# Designing a minibinder against CheW

The target was the chemotaxis protein CheW from Vampirovibrio.

Target sequence: MASRSFATFLLNEQHYGIEILLIREINRQLEMTPIPHAADYIRGLLNLRGQIVTILDLNKRLGLKDTQLSERSHNIILKTDQELQNINNELVTAPDKVGFLVDDIQDVLIVSEEDIEFPPANLGKVDGQFLSGVIKQDNKLVAILSVEKLLRQVAFS

Starting minibinder: SEAAYNPEIGRKYAPMILKFLKENGLDVETVAKNEKLREKYAEEILLAVVVRLHRDGGEGSFADFTDEQFVEALRIILKGVTEIAREERQ

Structure prediction before any mutation:
């Protein structure tokens, strides 16, 4: 029981990942309702089959350069804390429905727990507080995001 | 919902999951009797299908994939688990 599985994606041409079980669905619905006066990393509200989902622009949340929307842009919709309750009670997201806007979807990554290294204090411009680990694979570095810390203090509703 | 684990999809592919576990020396009986562990594998495999579908330019959810895409994701997820488990037994 030592393996961990991640979905990986690109932000500003760099590889990132989150625990795959955090994901509820993935889509390319990029038209959203803006929220006046919201933080700049809040992209807007997505109406997903009658459910309102808050979409965060992960490039902006991490302090990276402006997001360039393209046909490769995707929303990764997260499970809520309630949905995670029956799967893994150590995984945390938010009580509200949230998604992440990313530049491109990559692959699935399965590693043993011991292959996940502690994150540095900074990885380029990204503050290490938003990272839960780093994986080196096939001459590339994949930064694992702390979804809990990305969502901390984000006002939803 | 379309994006979440669907028991009918899980039942369709459960024999393939259990067969793979048996062929690779994993304890198929423990997984077959452990509902949480079985659901974890099934959901990880189905999410892997969805991730790879979008990587390859498709759109979709659990209802929008082929058997071949499921088998490929099964190999990726369970091969990784099997290799890690084998190393731990050594």
């Amino acid at each position: 029981m030592a393996s961990r599985s991640f979905a990986t994606f690109l932000l500003n041409e760099q590889h990132y990942g989150i625990e795959i079980l955090l994901i509820r669905e993935i889509n390319r619905q990029l038209e959203m309702t803006p929220i006046p006066h919201a933080a700049d990393y809040i992209r807007g509200l997505l109406n997903l089959r009658g459910q309102i989902v808050t979409i965060l622009d992960l490039n902006k949340r991490l302090g990276l350069k402006d997001t360039q929307l393209s046909e490769r842009s995707h929303n990764i919709i997260l499970k809520t804390d309630q949905e995670l309750q029956n799967i893994n009670n150590e995984l945390v997201t938010a009580p509200d429905k949230v998604g992440f806007l990313v530049d491109d979807i990559q692959d699935v990554l399965i590693v043993s727990e011991e292959d996940i290294e502690f994150p540095p204090a900074n990885l380029g411009k990204v503050d290490g507080q938003f990272l839960s680990g780093v994986i080196k694979q096939d001459n590339k570095l994949v930064a694992i995001l702390s979804v809990e810390k990305l969502l901390r203090q984000v006002a939803f509703s | 919902s379309e994006a979440a684990y669907n028991p009918e999809i899980g039942r369709k592919y459960a024999p393939m999951i259990l067969k793979f576990l048996k062929e690779n020396g994993l304890d198929v009986e423990t997984v077959a009797k452990n509902e949480k562990l079985r659901e974890k594998y099934a959901e990880e495999i189905l999410l892997a299908v969805v991730v790879r579908l979008h990587r390859d330019g498709g759109e979709g959810s659990f209802a929008d994939f082929t058997d071949e895409q499921f088998v490929e994701a099964l190999r990726i997820i369970l091969k990784g688990v099997t290799e890690i488990a084998r190393e731990e037994r050594q």

All structures and binding effects described here were predicted by computation, and none were measured.

## 1. Mutant L37S

The binder's Leu37, in helix 3, had no stable contact with the target. Replacing it with serine gave a mutant that underperformed the starting design in silico.

Ser37 made no lasting contact either. Elsewhere, the binder gained a contact with the target's Ser5 but lost others with Ile26, Ile110 and Val111. The leucine may have supported the binder's fold, though the contacts do not establish this.

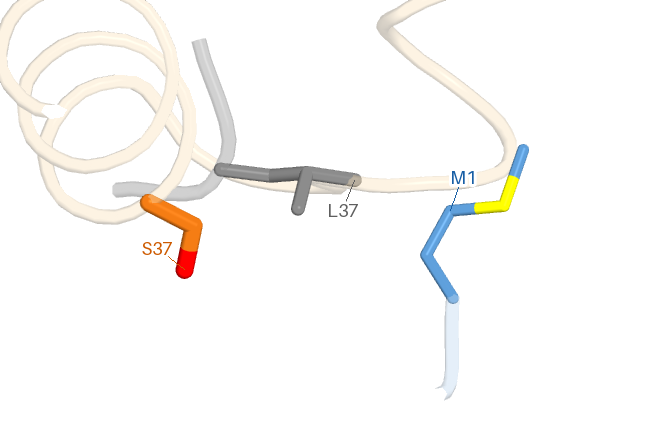
L37S near the target's Met1, with the old side chain in gray, the new one in orange and target residues in blue. Throughout, dashed lines are the polar contacts of just the one model drawn; only those that persist from model to model count as bonds in the text.

## 2. Mutant L37I/R55F/E59R

Alongside the change at Leu37, this mutant replaced two charged binder residues. Arg55 in helix 3 lay against the target's Ile105, Gln106 and Asp107, forming a salt bridge with the last, while the loop residue Glu59 paired with the target's Arg28. The mutant was expected to be a far weaker binder than the parent sequence.

No reliable binding pose emerged. Phenylalanine cannot form a salt bridge, and Arg59 would face another positive charge, so lost charge pairing was a plausible cause, although no single substitution could be blamed.

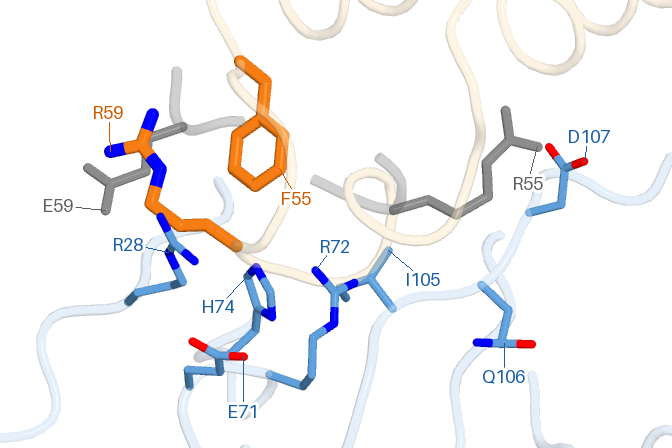
R55F/E59R laid onto the parent's pose, with target residues including Arg28, Ile105, Gln106 and Asp107.

## 3. Mutant L47H

The binder's Leu47, in helix 3, rested on a hydrophobic patch formed by the target's Ile20, Leu21 and Ile23. With histidine there, the mutant outperformed the parent sequence in silico by a wide margin and became the new parent.

His47 still touched the target's Ile23 and hydrogen-bonded to the backbone of Ile23 and Arg24. The pose shifted, bringing helix 1 onto the target: the binder's Met16 met Val108, and its Phe20 and Glu23 met Ile110. The gain may have come from the new hydrogen bonding, the involvement of helix 1, or both.

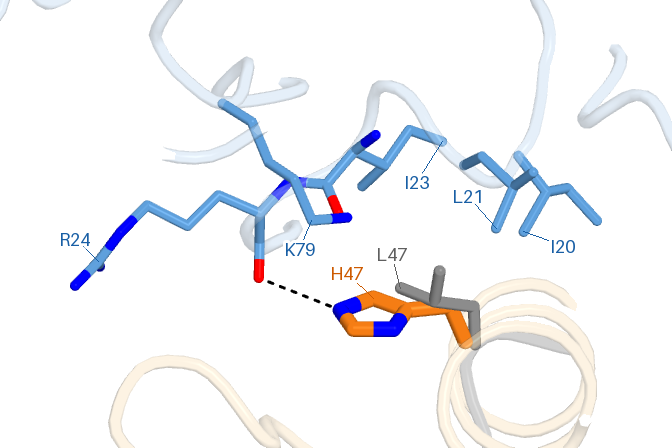
L47H beside the target's Ile20, Leu21, Ile23 and Arg24.

## 4. Mutant E23M/H47L

The binder's Glu23, in helix 1, touched the target's Ile110, and His47 bonded to the target's backbone. Changing the first to methionine and the second back to leucine produced what was expected to be a stronger binder, and both substitutions were carried forward.

Met23 spread across the target's Ser3, Ile110, Val111 and Ser112, while Leu47 regained its original patch. The binder's Lys19 and Asn24 added hydrogen bonds to the target's Ile110 backbone and Ser3, respectively. Because this mutant differed from the starting design only by E23M, that substitution accounted for its large predicted advantage over the start. A flexible, nonpolar side chain probably suited this largely hydrophobic surface better than a carboxylate.

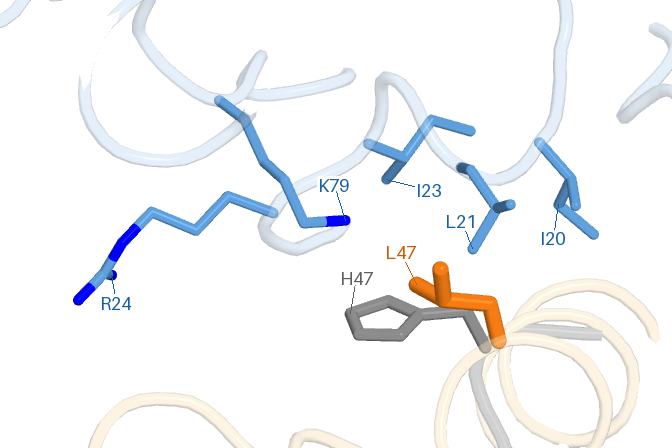
H47L beside the target's Ile20, Leu21, Ile23 and Arg24.

## 5. Mutant K19V/E43Y/H54E

In the parent, Lys19 bonded to the target's Ile110 backbone, and Glu43 in helix 3 formed a salt bridge with its Lys79. His54, further along that helix, sat among the target's Ile26, His74 and Ile105, hydrogen-bonding to His74 and the Ile26 backbone. In silico, the mutant badly underperformed the parent sequence.

Val19 fell out of contact, and Tyr43 traded the salt bridge for hydrogen bonds to the target's Ile23 and Arg24 backbone. Glu54 paired with the target's Arg28 and still bonded to His74, but left both isoleucines. Putting a charge in that partly hydrophobic site may have been costly, though the other substitutions could also have contributed.

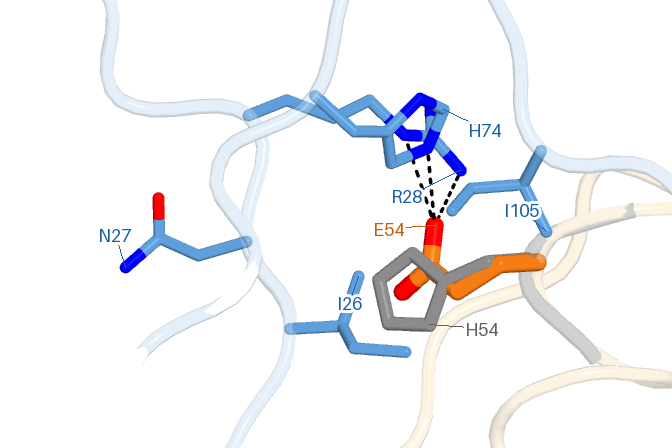
H54E with the target's Ile26, Arg28, His74 and Ile105.

## 6. Mutant E87K

The binder's Glu87, in helix 4, made no persistent contact with the target. Reversing its charge left predicted binding about the same, and the parent was kept. Lys87 also stayed clear of the target, which probably explained the indifference.

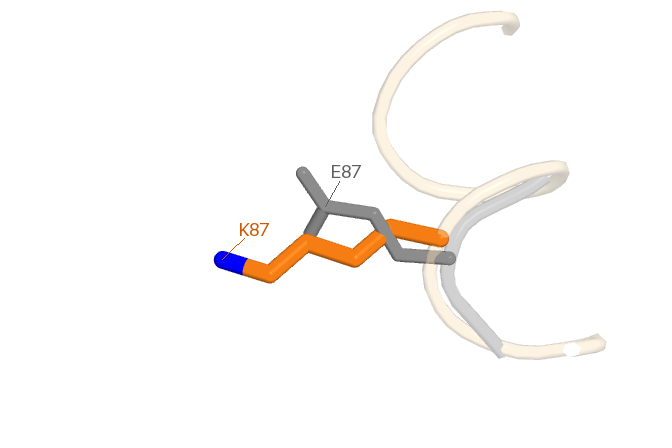
E87K, with no target residue close enough to be drawn.

## 7. Mutant R52E/G58L

The binder's Arg52, in helix 3, formed a salt bridge with the target's Asp107, and the loop residue Gly58 only grazed its Arg28. The mutant matched the parent sequence in silico and was not adopted.

Glu52 sat near the like charge of Asp107, but touched the target's Val108 and hydrogen-bonded to its backbone, perhaps offsetting the repulsion. Leu58 found no stable partner.

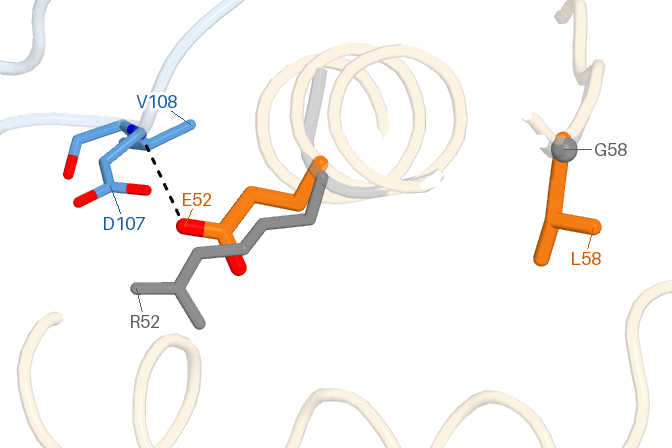
R52E/G58L with the target's Asp107 and Val108.

## 8. Mutant R52A

Here the binder's Arg52, the partner of the target's Asp107, was cut back to alanine on its own. The mutant was expected to bind about as well as the parent, which remained in place.

Ala52 merely brushed the target's Val108. The salt bridge therefore appeared dispensable, possibly because the binder's Arg55 also paired with Asp107.

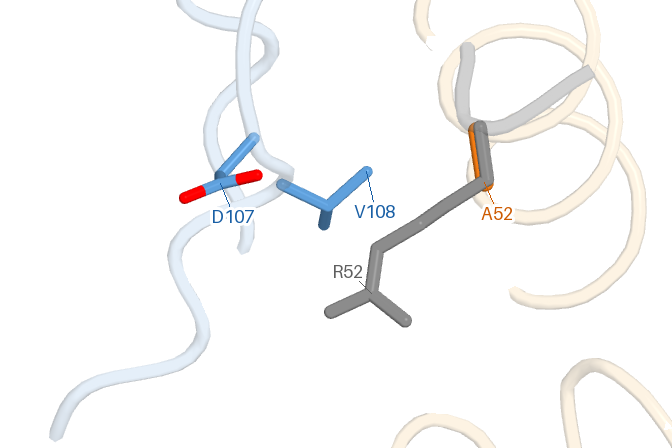
R52A with the target's Asp107 and Val108.

## 9. Mutant G58W/D64E

Both positions lay in a binder loop, Gly58 at the fringe of the target's Arg28 and Asp64 in salt bridges with its Arg24 and Arg49. The substitutions made no appreciable difference in silico and were set aside.

Trp58 made no lasting contact. Glu64 paired only with the target's Arg49, while the backbone of the binder's Ala63 bonded to Arg24. Either acid seemed adequate beside these arginines.

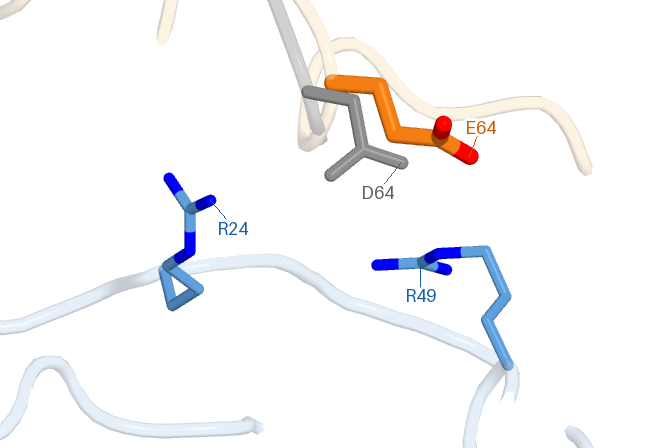
D64E with the target's Arg24 and Arg49.

## 10. Mutant V50M/G60L/F62D

The binder's Val50 in helix 3 and Gly60 in the following loop lightly touched the target's Ile26, while Phe62 had no steady partner. Predicted binding stayed level with the parent sequence, so nothing was carried forward.

Met50 reached the target's Glu25 and Ile26, but Leu60 and Asp62 did not engage. Binder contacts with the target's Ile20, Asp107 and Ile110 were lost elsewhere, possibly cancelling any benefit.

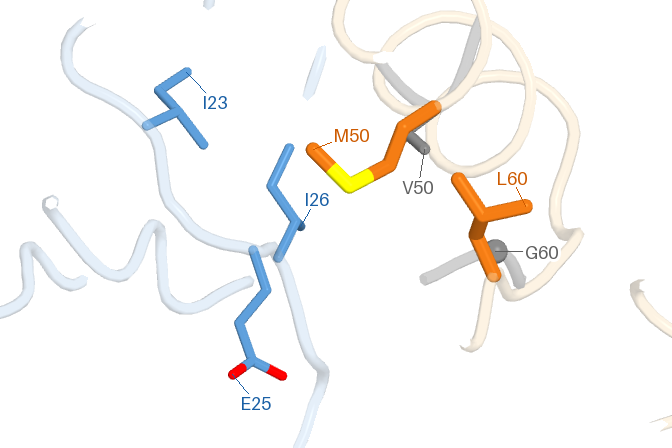
V50M/G60L near the target's Ile23, Glu25 and Ile26.

## 11. Mutant E44Q/V50A/R55F

All three positions lay in helix 3. Glu44 hydrogen-bonded to the target's Ser5 and touched its Ile20 and Leu21, Val50 skimmed its Ile26, and Arg55 paired with its Asp107. This mutant was expected to be a weaker binder than the parent.

Gln44 kept the target's Ser5 and Leu21 but lost Ile20, and Ala50 made no stable contact. Phe55 lay along the target's Ile105, Gln106 and Asp107 without a salt bridge. Both mutants containing R55F had lost ground, suggesting that the arginine mattered, but it was never changed alone.

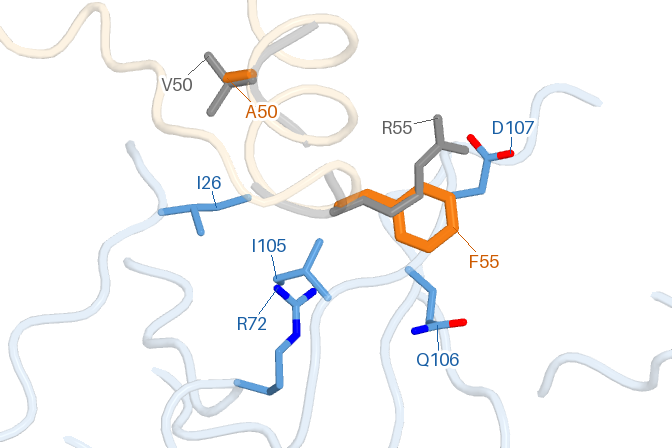
V50A/R55F with the target's Ile26, Ile105, Gln106 and Asp107.

## 12. Mutant F20W

The binder's Phe20, in helix 1, leaned on the target's Ile110. With tryptophan, the mutant neither outperformed nor underperformed in silico, and phenylalanine was retained.

Trp20 preserved that contact and added a hydrogen bond to the target's Ser5, while the binder's Asp64 lost its pairing with the target's Arg24. Either aromatic ring apparently covered Ile110 well enough.

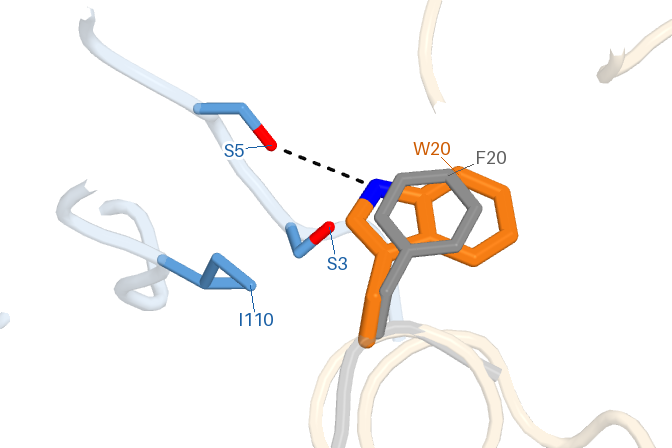
F20W with the target's Ser3, Ser5 and Ile110.

## 13. Mutant L47A/H54I

The binder's Leu47 covered the target's Ile20, Leu21 and Ile23, and His54 occupied the site formed by its Ile26, His74 and Ile105. The mutant was expected to be a comparable binder, leaving the parent unchanged.

Ala47 touched only the target's Ile20, but the binder's Glu43 and Phe62 picked up Leu21 and Ile23, respectively, perhaps compensating. Ile54 kept the histidine's neighbors without its hydrogen bonds, suggesting that filling the site mattered more than bonding to it.

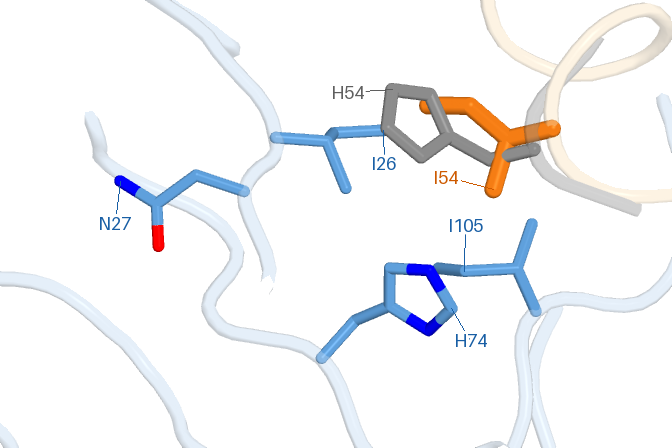
H54I with the target's Ile26, His74 and Ile105.

## 14. Mutant P7L/A48M/F70K

The binder's Ala48, in helix 3, touched the target's Val108, whereas Pro7 in helix 1 and Phe70 in helix 4 had no regular target contacts. The mutant outperformed the parent sequence in silico and replaced it, with all three substitutions.

Met48 spanned the target's Ile20, Val108 and Ile110, while Leu7 and Lys70 remained out of contact. Fuller coverage of this hydrophobic surface was the likeliest explanation, but A48M was not tested alone, and the others might have acted through the fold.

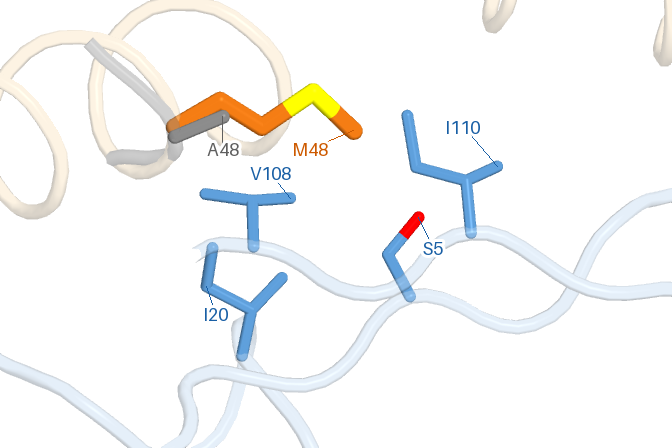
A48M with the target's Ile20, Val108 and Ile110.

## 15. Mutant A14G/R38M/M48L

The binder's Met48 bridged the target's Ile20, Val108 and Ile110, while Ala14 in helix 1 and Arg38 in helix 3 lacked stable target contacts. The mutant performed on a par with the parent in silico and was not kept.

Leu48 touched the same residues as methionine, and Gly14 and Met38 stayed unengaged. Hydrophobic bulk at position 48 seemed to matter more than exact shape.

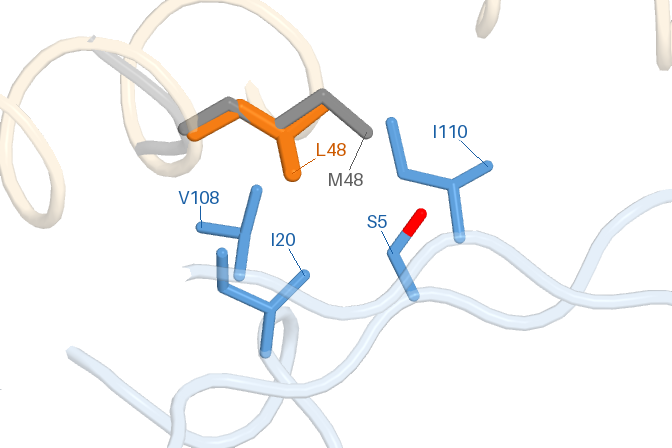
M48L with the target's Ile20, Val108 and Ile110.

## 16. Mutant H54M/G60I/S61N

The binder's His54 sat among the target's Ile26, His74 and Ile105, while the loop residues Gly60 and Ser61 made glancing contact with its Ile26 and Glu25, respectively. Expected binding was essentially unchanged, and the parent stood.

Met54 filled the same site without hydrogen bonds, as isoleucine had. Ile60 did not engage, but Asn61 touched the target's Glu25 and bonded to the Ile26 backbone, possibly replacing a bond made by the histidine.

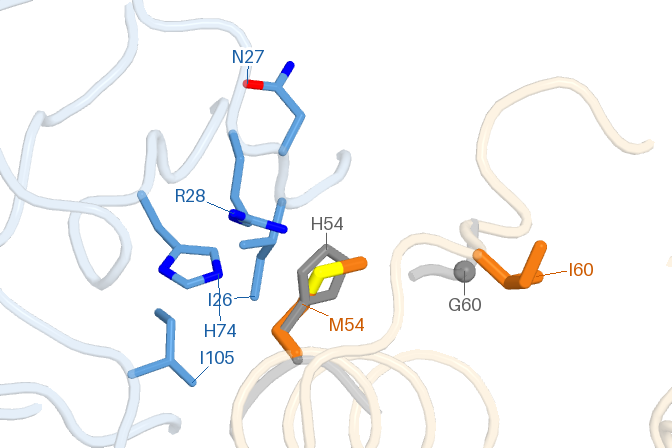
H54M/G60I with the target's Ile26, Arg28, His74 and Ile105.

## The best design and what the target wants

The best design was mutant 14, which carried P7L/E23M/A48M/F70K relative to the start and was expected to be a far stronger binder.

Final sequence: SEAAYNLEIGRKYAPMILKFLKMNGLDVETVAKNEKLREKYAEEILLMVVVRLHRDGGEGSFADFTDEQKVEALRIILKGVTEIAREERQ

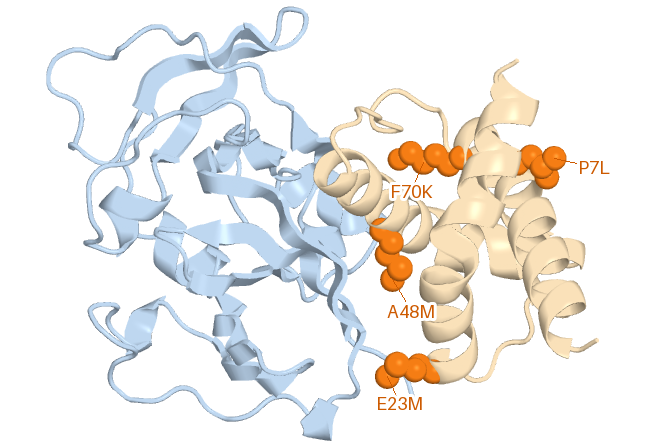
The whole final complex, with the target in pale blue, the binder in pale orange and side chains that differ from the start as orange spheres.

The predictions favored hydrophobic coverage of the target's Ile20, Val108, Ile110 and Val111. On the binder, this meant methionine at 23, methionine or leucine at 48 and an aromatic ring at 20, supported by Met16 and Val51. Position 47 accepted leucine, histidine or, in one combination, alanine. Position 54 accepted histidine, isoleucine or methionine against the target's Ile26, His74 and Ile105.

Around this core, the predictions favored keeping the binder's Arg55 opposite Asp107, Glu43 opposite Lys79, Glu59 opposite Arg28 and an acid at 64 near Arg49, although these were only tested in combinations. The salt bridge from the binder's Arg52 was expendable, and bulky residues at 58 and 60 brought no evident gain. The changes to avoid were serine at 37 and, less certainly, phenylalanine at 55, glutamate at 54 and arginine at 59.